A binder for this site on the tautomerase family protein from Parvibium lacunae faced a problem of mixed chemistry. The surface was mostly helical, with small and medium hydrophobic side chains lying among acidic and basic ones. Covering nonpolar groups is generally favorable, but taking water away from the charges beside them is costly unless they find new partners.

The target sequence: MMMALVRVDFHESRPPDFQEKIGEIITQVMREVLKVPDAENYVIAEAHSHTAVCHQPGVLDDAQRAQIVFIQITLNQGRTTDLKQAFYAELKQRMQEQLGVSTSAIYINLVEVDRANWAFA

The starting binder, a nanobody (VHH): QVQLVQSGGGLVQAGGSLRLSCAASVRFSGIIFMGWYRQAPGKQRELVADIYRDGSTEYADSGKGRFTISRDNAKNTVYLQMNRLKPEDTAVYYCHALYIGPNPHLAWGQGTQVTVSS

Co-folded model of the target and the binder:
């Protein structure tokens, strides 16, 4: 079982179809690069108000806050560093090409877990 | 940037065999995995087989036992031997490779038609 949980968090100023499109892109790249089947990939994508992205004053301006896309992926351990690096690069490239998201605004975190840490009905 | 040149394919009767080829413009040391997806009309692309840099292989259930992926390192070429073909194997077959050199990316070939008549 190749379970994955994905959180995608971005600013509400993104286009109305951004939520659906980014979920599709992430699912596709995870299938093609990480070999996670669609049926075992759960994605939650959520738009947030401007104030939800908290930073020290002067670190990010309003335009930078509106640009940031956070992607956290929980999946089973065992993938090599090279594979993970190629995944980040491919996902960022597709998001830039298909959604116009700057690659410098994309934050990706992989949370690798043991298979025993999953409980599903 | 990585170029994948596909060859092989065509029309074959059920029970027949075909061999697909895919040559990469870079050496395999720069490729994590290389292999094939296929897409039947009205369906999403699905994995057929991959061969990894370390030589290990992965097969989708639909072709397991009938399809064999292999490579020729001197030619930077992978092969998909498809035996005992069924009409359900009819699809466009796309070669792909995950490149890890400068500007890592997933490259795709142009596709080749495989048609299996009953």
């Amino acid at each position: 079982m190749m379970m994955a949980l994905v959180r995608v968090d971005f600013h509400e100023s993104r286009p109305p179809d951004f939520q659906e499109k980014i979920g599709e892109i992430i699912t596709q790249v995870m299938r093609e690069v990480l070999k996670v089947p669609d049926a075992e990939n759960y994605v939650i994508a959520e738009a947030h108000s401007h104030t939800a992205v908290c930073h020290q004053p002067g670190v990010l301006d309003d335009a930078q806050r509106a640009q940031i896309v956070f992607i956290q992926i929980t999946l089973n351990q065992g993938r090599t560093t090279d594979l993970k690096q190629a995944f980040y690069a491919e996902l960022k490239q597709r998001m830039q090409e298909q959604l116009g998201v700057s690659t410098s605004a994309i934050y990706i975190n992989l949370v690798e877990v043991d298979r025993a840490n999953w409980a599903f009905a | 940037q990585v170029q994948l040149v596909q060859s092989g394919g065509g029309l074959v009767q059920a029970g027949g065999s075909l061999r697909l080829s895919c040559a990469a413009s870079v050496r395999f040391s720069g490729i994590i995995f290389m292999g094939w997806y296929r897409q039947a009309p009205g369906k999403q692309r699905e994995l057929v087989a991959d061969i990894y840099r370390d030589g290990s292989t992965e097969y989708a259930d639909s072709g397991k036992g009938r399809f064999t992926i292999s490579r020729d390192n001197a030619k930077n070429t992978v092969y998909l031997q498809m035996n005992r073909l069924k009409p359900e194997d009819t699809a466009v077959y796309y070669c792909h490779a995950l490149y890890i050199g400068p500007n890592p990316h997933l490259a795709w070939g142009q596709g080749t038609q495989v048609t299996v008549s009953s």

All structures and binding outcomes described here came from computation, and none was measured. Residues are numbered sequentially along each chain, without an antibody numbering scheme. Each mutant was made from, and compared with, the best design up to that point, called the parent sequence.

The first mutant had isoleucine in place of Phe33, a CDR1 residue whose ring lay against Lys35 in a loop of the target. It was predicted to bind much more weakly. The complex could not be modelled reliably, so there were no new contacts to interpret. A flat ring can cover the hydrocarbon stretch of a lysine, and the smaller, branched isoleucine may have done that poorly.

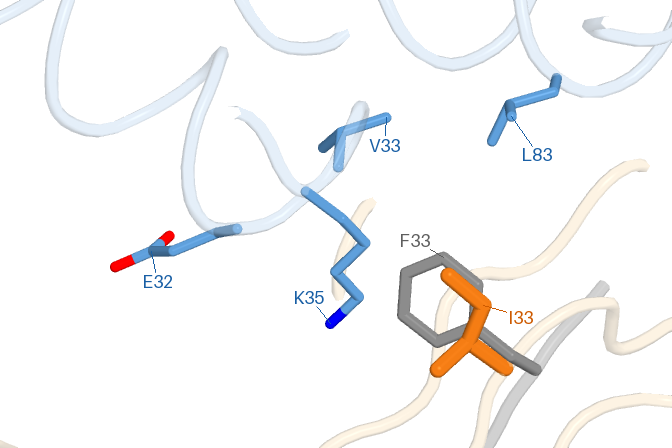
Isoleucine in place of the binder's Phe33, with the old side chain in gray, the new one in orange and target residues Glu32, Val33, Lys35 and Leu83 in blue. In every panel, a dashed line is a polar contact in that particular model; only those that persist from model to model count as bonds in the text.

In CDR2, tyrosine was tried in place of Asp50, which formed a salt bridge with the same target lysine. Computed binding went down sharply, and the nanobody had no dependable placement. The mutation removed a negative charge and added a bulky ring, either of which could have disturbed the fit around the lysine.

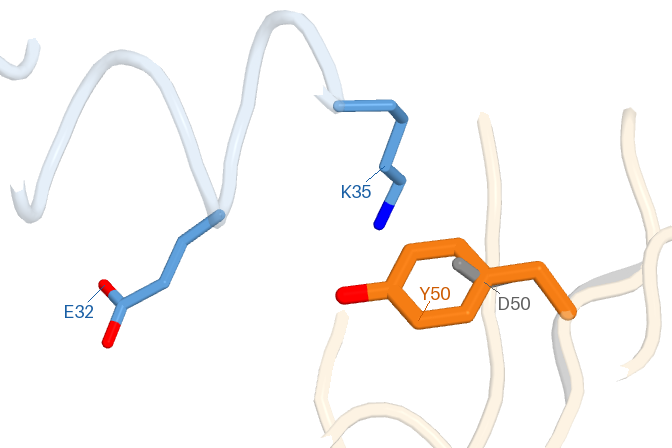
Tyrosine in place of the binder's Asp50, overlaid on the parent's pose near target Glu32 and Lys35.

A double mutant in CDR3 carried tyrosine in place of Ile100 and arginine in place of Leu106. Ile100 only grazed the target's Asp82, while Leu106 rested against target Glu32 and Glu90 and hydrogen-bonded to the latter through its backbone. The pair was predicted to diminish binding greatly. No trustworthy structure emerged, although arginine might have seemed a natural partner for the glutamates, and the loss could not be assigned to either mutation.

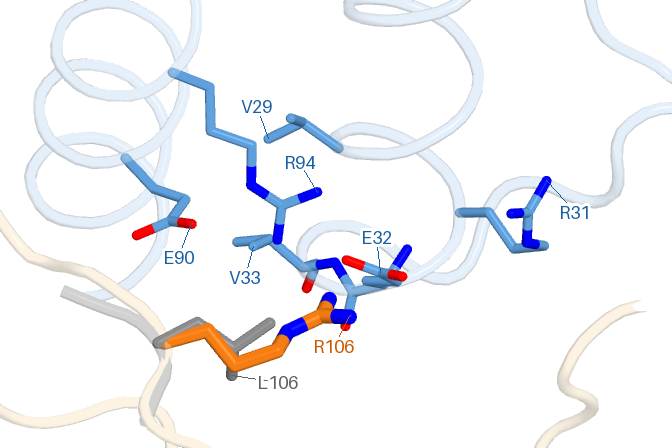
Arginine in place of the binder's Leu106, overlaid on the parent's pose among target residues including Glu32, Val33, Glu90 and Arg94.

Threonine in place of Ile100 altered only the CDR3 residue that grazed target Asp82. This mutant was predicted to bind more tightly, and it became the parent sequence. Thr100 touched the aspartate just as lightly, so the contacts did not explain the gain. Possibly a smaller, more polar side chain was easier to accommodate beside a carboxylate.

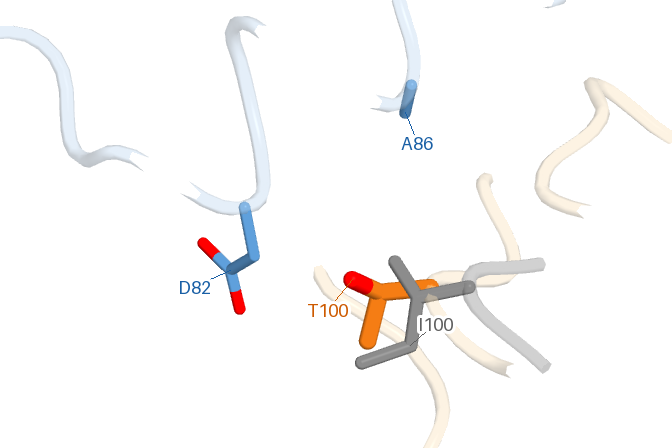
Threonine in place of the binder's Ile100, near target Asp82 and Ala86.

Also in CDR3, phenylalanine went in place of Leu98, which made hydrophobic contact with the target's Val33 and Ala86. Computed binding went down, and leucine stayed. The ring kept both partners and reached target Glu90. Elsewhere, the binder's Phe33 met target Leu83, and its framework Tyr37 touched target Arg31 and hydrogen-bonded to that residue's backbone. However, the binder's Pro104 came away from target Ala86 and Ala89. The larger side chain may have levered part of CDR3 off the helix, at a cost the added contacts did not repay.

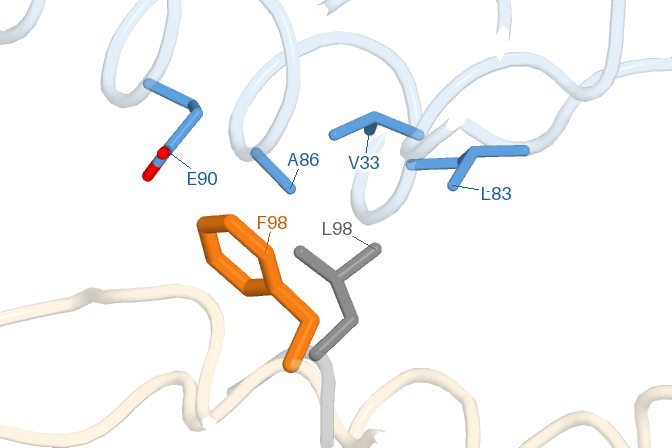
Phenylalanine in place of the binder's Leu98, with target Val33, Leu83, Ala86 and Glu90.

The next mutant had phenylalanine in place of Leu106, the CDR3 residue lying against target Glu32 and Glu90. It was predicted to bind far more weakly, and its position on the target was uncertain. Both side chains are nonpolar, so size or shape was the likelier difficulty. A rigid ring might have kept the binder's backbone from reaching target Glu90.

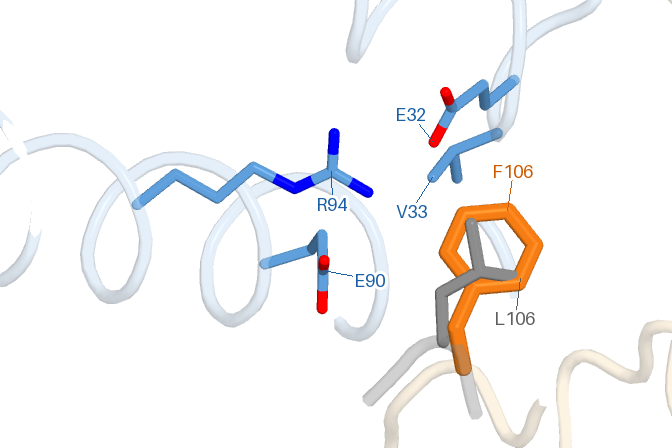
Phenylalanine in place of the binder's Leu106, amid target Glu32, Val33, Glu90 and Arg94.

In CDR1, phenylalanine was put in place of Ile32, which contacted the target's Asp82 and Leu83. The mutation was predicted to boost binding and joined Thr100 in the parent sequence. Phe32 had the same partners as the isoleucine, which suggested that a broad, flat side chain covered this stretch of helix better.

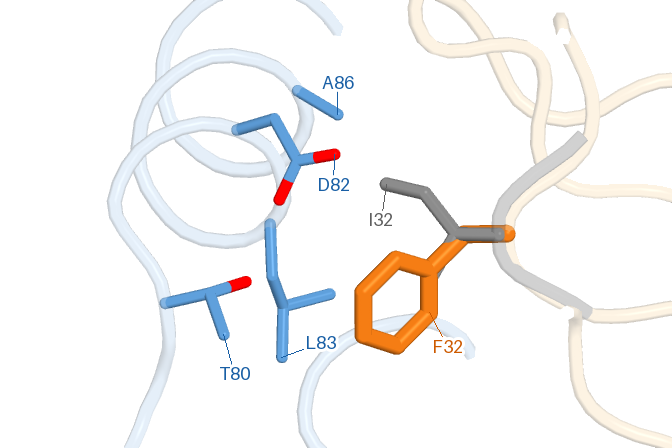
Phenylalanine in place of the binder's Ile32, beside target Thr80, Asp82, Leu83 and Ala86.

Lysine in place of Arg53 in CDR2 came together with methionine in place of Thr100 in CDR3. Both old residues met target Asp82, the arginine through a salt bridge and the threonine by now through close packing. Computed binding fell a long way. Lys53 held no lasting contact, Met100 touched target Asp82 and Ala86, and the binder's Pro104 lost target Ala89. Lysine may have lacked the reach and forked hydrogen-bonding tip of arginine, but the methionine could also have been responsible.

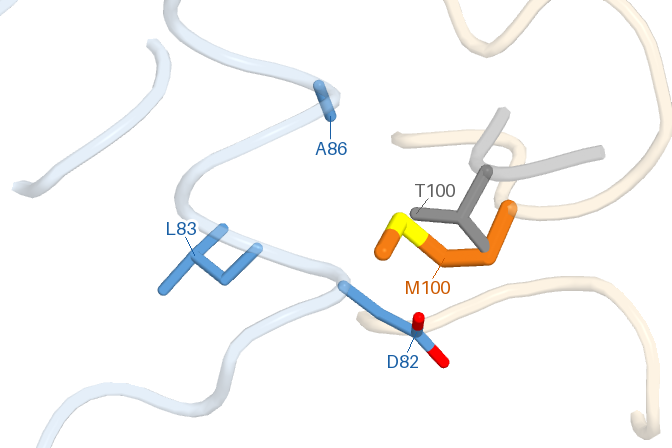
Methionine in place of the binder's Thr100, with target Asp82, Leu83 and Ala86.

Tyrosine was then tried in place of Leu106, the binder's contact with target Glu32 and Glu90. This was predicted to diminish binding severely, and it left no reliable model of the complex. A hydroxyl can hydrogen-bond to glutamate, but the result resembled that for phenylalanine, strengthening the inference that a ring did not fit here.

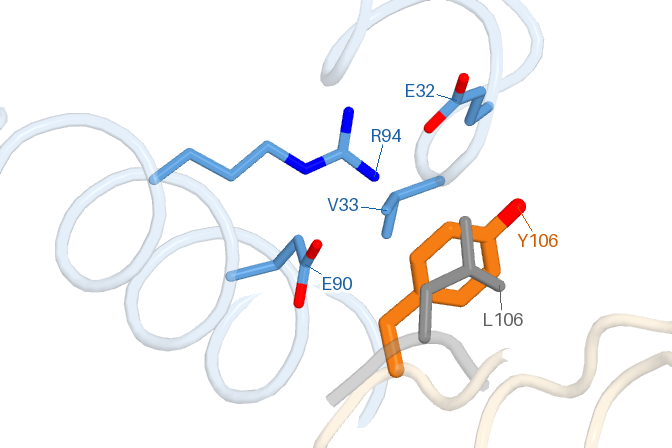
Tyrosine in place of the binder's Leu106, amid target Glu32, Val33, Glu90 and Arg94.

Another mutant had glutamine in place of Phe33, whose ring in the current parent sequence reached from CDR1 to both Val33 and Lys35 of the target. Computed binding dropped steeply, with no convincing bound arrangement. A flexible polar amide was probably a poor substitute for the aromatic face, and the earlier isoleucine suggested that hydrophobicity alone was also insufficient.

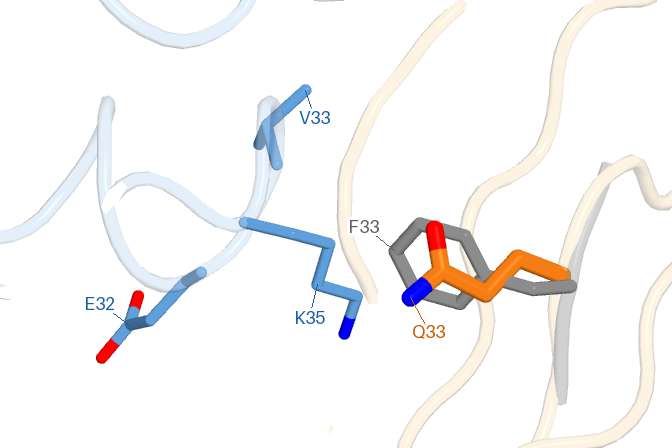
Glutamine in place of the binder's Phe33, overlaid on the parent's pose by target Glu32, Val33 and Lys35.

Tyrosine in place of Asp50 came up again, removing the salt bridge to target Lys35 from a binder that now carried Phe32 and Thr100. Once more the mutant was predicted to bind much more weakly and could not be placed with confidence. The gains elsewhere apparently did not compensate for disturbing this charge pair.

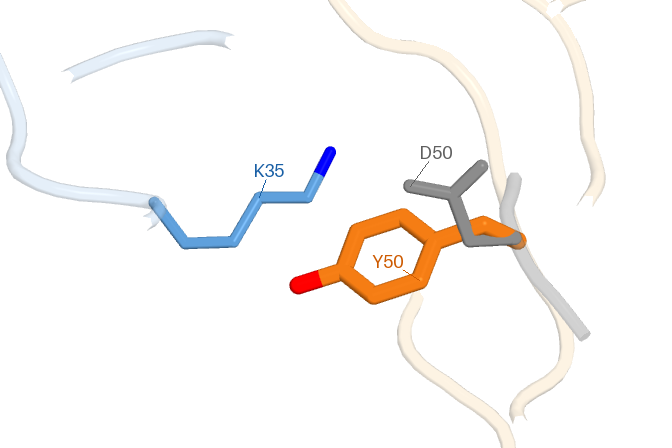
Tyrosine in place of the binder's Asp50, next to target Lys35.

Leucine in place of Phe32 changed the CDR1 residue covering target Asp82 and Leu83. Computed binding went down. Leu32 kept the contact with target Leu83 but lost the one with Asp82. Like the original isoleucine, it offered a branched aliphatic surface, which seemed to suit this spot less well than a ring.

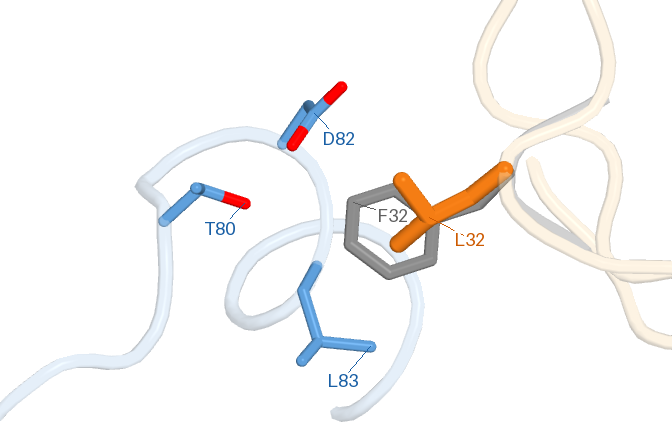
Leucine in place of the binder's Phe32, beside target Thr80, Asp82 and Leu83.

Tryptophan in place of Phe33 was combined with tyrosine in place of Asp50, changing both the binder's ring against target Val33 and Lys35 and its salt bridge to that lysine. Together they were predicted to diminish binding greatly, and the resulting structure was too uncertain to read. Since Tyr50 had been damaging alone, this mutant said little about tryptophan.

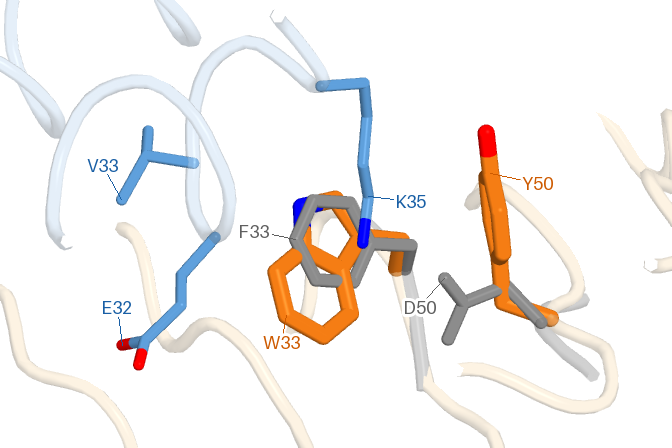
Tryptophan and tyrosine in place of the binder's Phe33 and Asp50, respectively, near target Glu32, Val33 and Lys35.

Glutamate in place of Arg53 reversed the charge of the CDR2 residue paired with target Asp82. The mutant was predicted to bind far more weakly. Glu53 found no stable partner, and the interface shifted. The binder's Leu98 traded target Val33 for Leu83, its Pro104 traded target Ala89 for Gln85, and its Tyr37 gained contact with target Glu32. The backbone hydrogen bond from binder Leu106 to target Glu90 disappeared. Turning an attraction into a repulsion plausibly unsettled the seating of the whole nanobody.

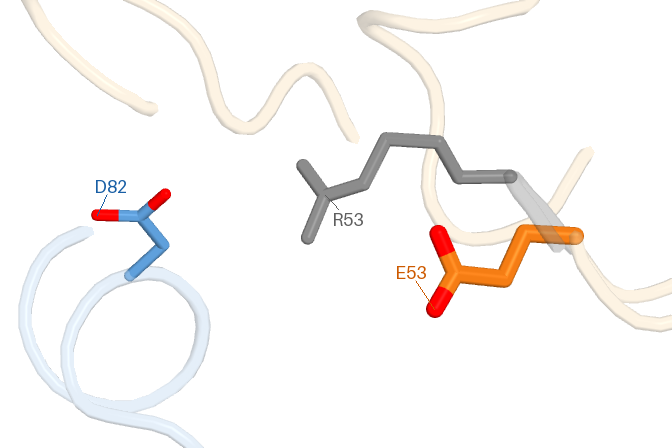
Glutamate in place of the binder's Arg53, with target Asp82.

In CDR3, leucine was put in place of Thr100, which sat against target Asp82. Computed binding went down heavily, and no credible complex was obtained. Threonine and the original isoleucine both branch at the first side-chain carbon, whereas leucine branches farther out. That difference may have changed the loop's shape or pushed nonpolar bulk against the aspartate.

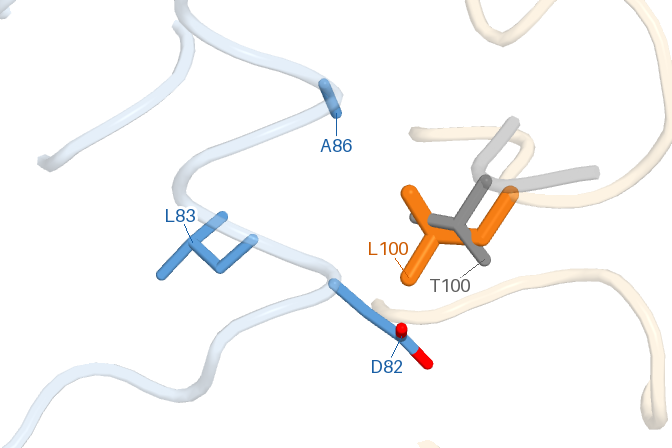
Leucine in place of the binder's Thr100, near target Asp82, Leu83 and Ala86.

Histidine in place of Phe32 exchanged the CDR1 ring over target Asp82 and Leu83 for a smaller, more polar one. Computed binding was essentially unchanged, and the parent sequence kept phenylalanine. His32 retained only target Leu83, just as leucine had, so losing the Asp82 contact did not by itself explain leucine's result. A flat ring seemed to matter more here than hydrophobicity.

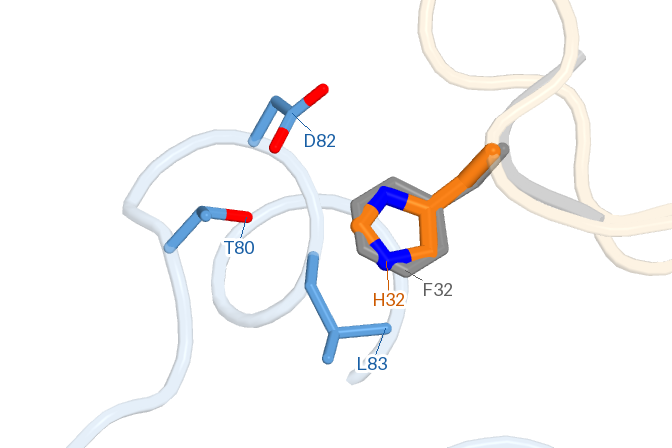
Histidine in place of the binder's Phe32, beside target Thr80, Asp82 and Leu83.

The next mutant paired serine in place of Asp50, the CDR2 partner of target Lys35, with phenylalanine in place of Tyr99, a CDR3 residue that just brushed target Ala86. It was predicted to bind much more weakly, with no well-defined position on the target. Serine adds no bulk, so the lost charge was a plausible cause shared with the Tyr50 mutants, although a contribution from Phe99 could not be excluded.

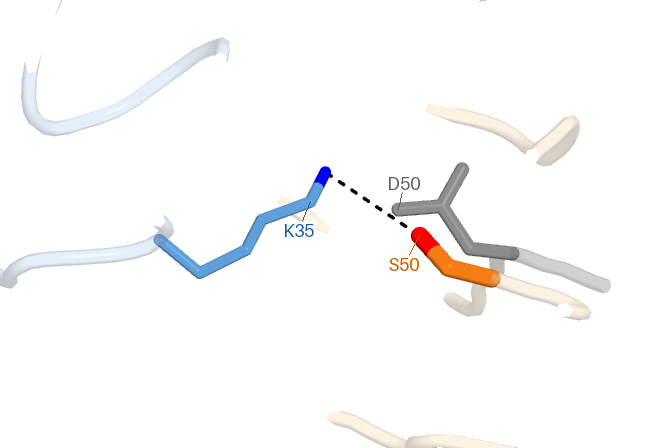
Serine in place of the binder's Asp50, next to target Lys35.

Aspartate in place of Gly30 in CDR1 arrived with aspartate in place of Glu58 in CDR2. Neither old residue had a persistent contact with the target. The pair was predicted to boost binding, and both mutations entered the parent sequence. The aspartates made no lasting contact either, leaving the gain unexplained and its source unresolved. Replacing a glycine might have restrained CDR1, but no mutant tested that separately.

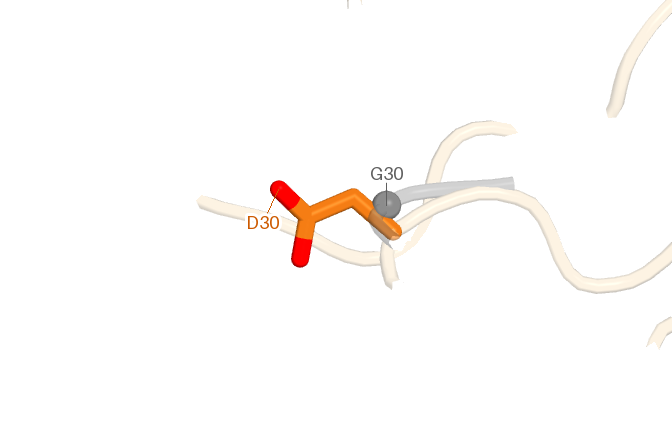
Aspartate in place of the binder's Gly30, with no target residue near enough to be drawn.

Glutamine was tried in place of Tyr52, a CDR2 residue in faint contact with target Lys35. Computed binding went down, so tyrosine was retained. Gln52 did not engage the target consistently. The ring may have helped shelter the lysine or support neighboring binder side chains.

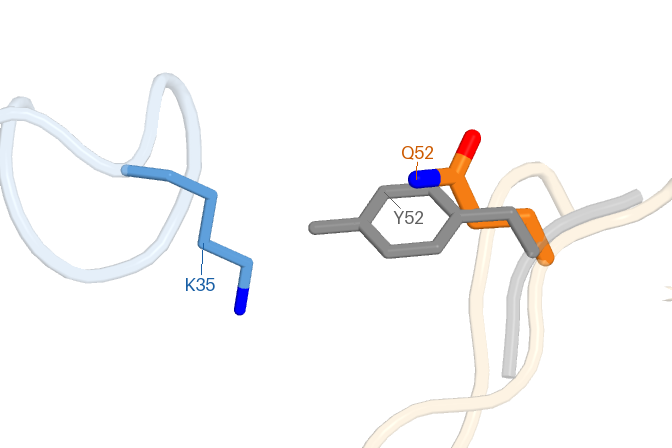
Glutamine in place of the binder's Tyr52, with target Lys35.

The best design overall carried aspartate in place of Gly30, phenylalanine in place of Ile32, aspartate in place of Glu58 and threonine in place of Ile100. It was predicted to bind far more tightly than the starting nanobody, and its interface was modelled with confidence.

Its sequence: QVQLVQSGGGLVQAGGSLRLSCAASVRFSDIFFMGWYRQAPGKQRELVADIYRDGSTDYADSGKGRFTISRDNAKNTVYLQMNRLKPEDTAVYYCHALYTGPNPHLAWGQGTQVTVSS

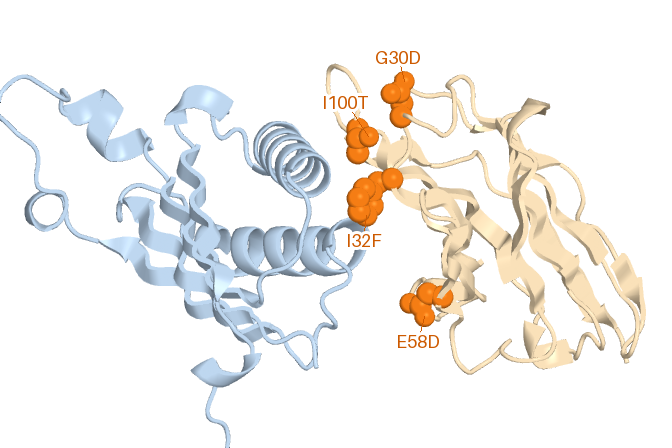
The whole final complex, with the target in pale blue, the binder in pale orange and the side chains that differ from the start as orange spheres.

Taken together, the predictions favored a binder that paired with the target's charges at Lys35 and Asp82, through an aspartate at binder position 50 and an arginine at 53, respectively. Beside these salt bridges they favored flat rings in CDR1: phenylalanine at 33 against target Val33 and Lys35, and phenylalanine or histidine at 32 against target Leu83. Tyrosine was preferred to glutamine at binder position 52, and the aspartates at 30 and 58 were supported only as a pair.

In CDR3, the predictions favored side chains of modest size. Leu98 covered target Val33 and Ala86, Thr100 met target Asp82, and Leu106 lay against target Glu32 and Glu90 with its backbone hydrogen bond intact. The binder's Pro104 was never mutated, but its contact with target Ala89 was lost in several mutants predicted to bind more weakly. The changes to avoid in the binder, on this computed evidence, were removing or reversing the salt-bridge charges, giving up the rings at 32 and 33, putting leucine at 100, and placing aromatic bulk at 98 or 106.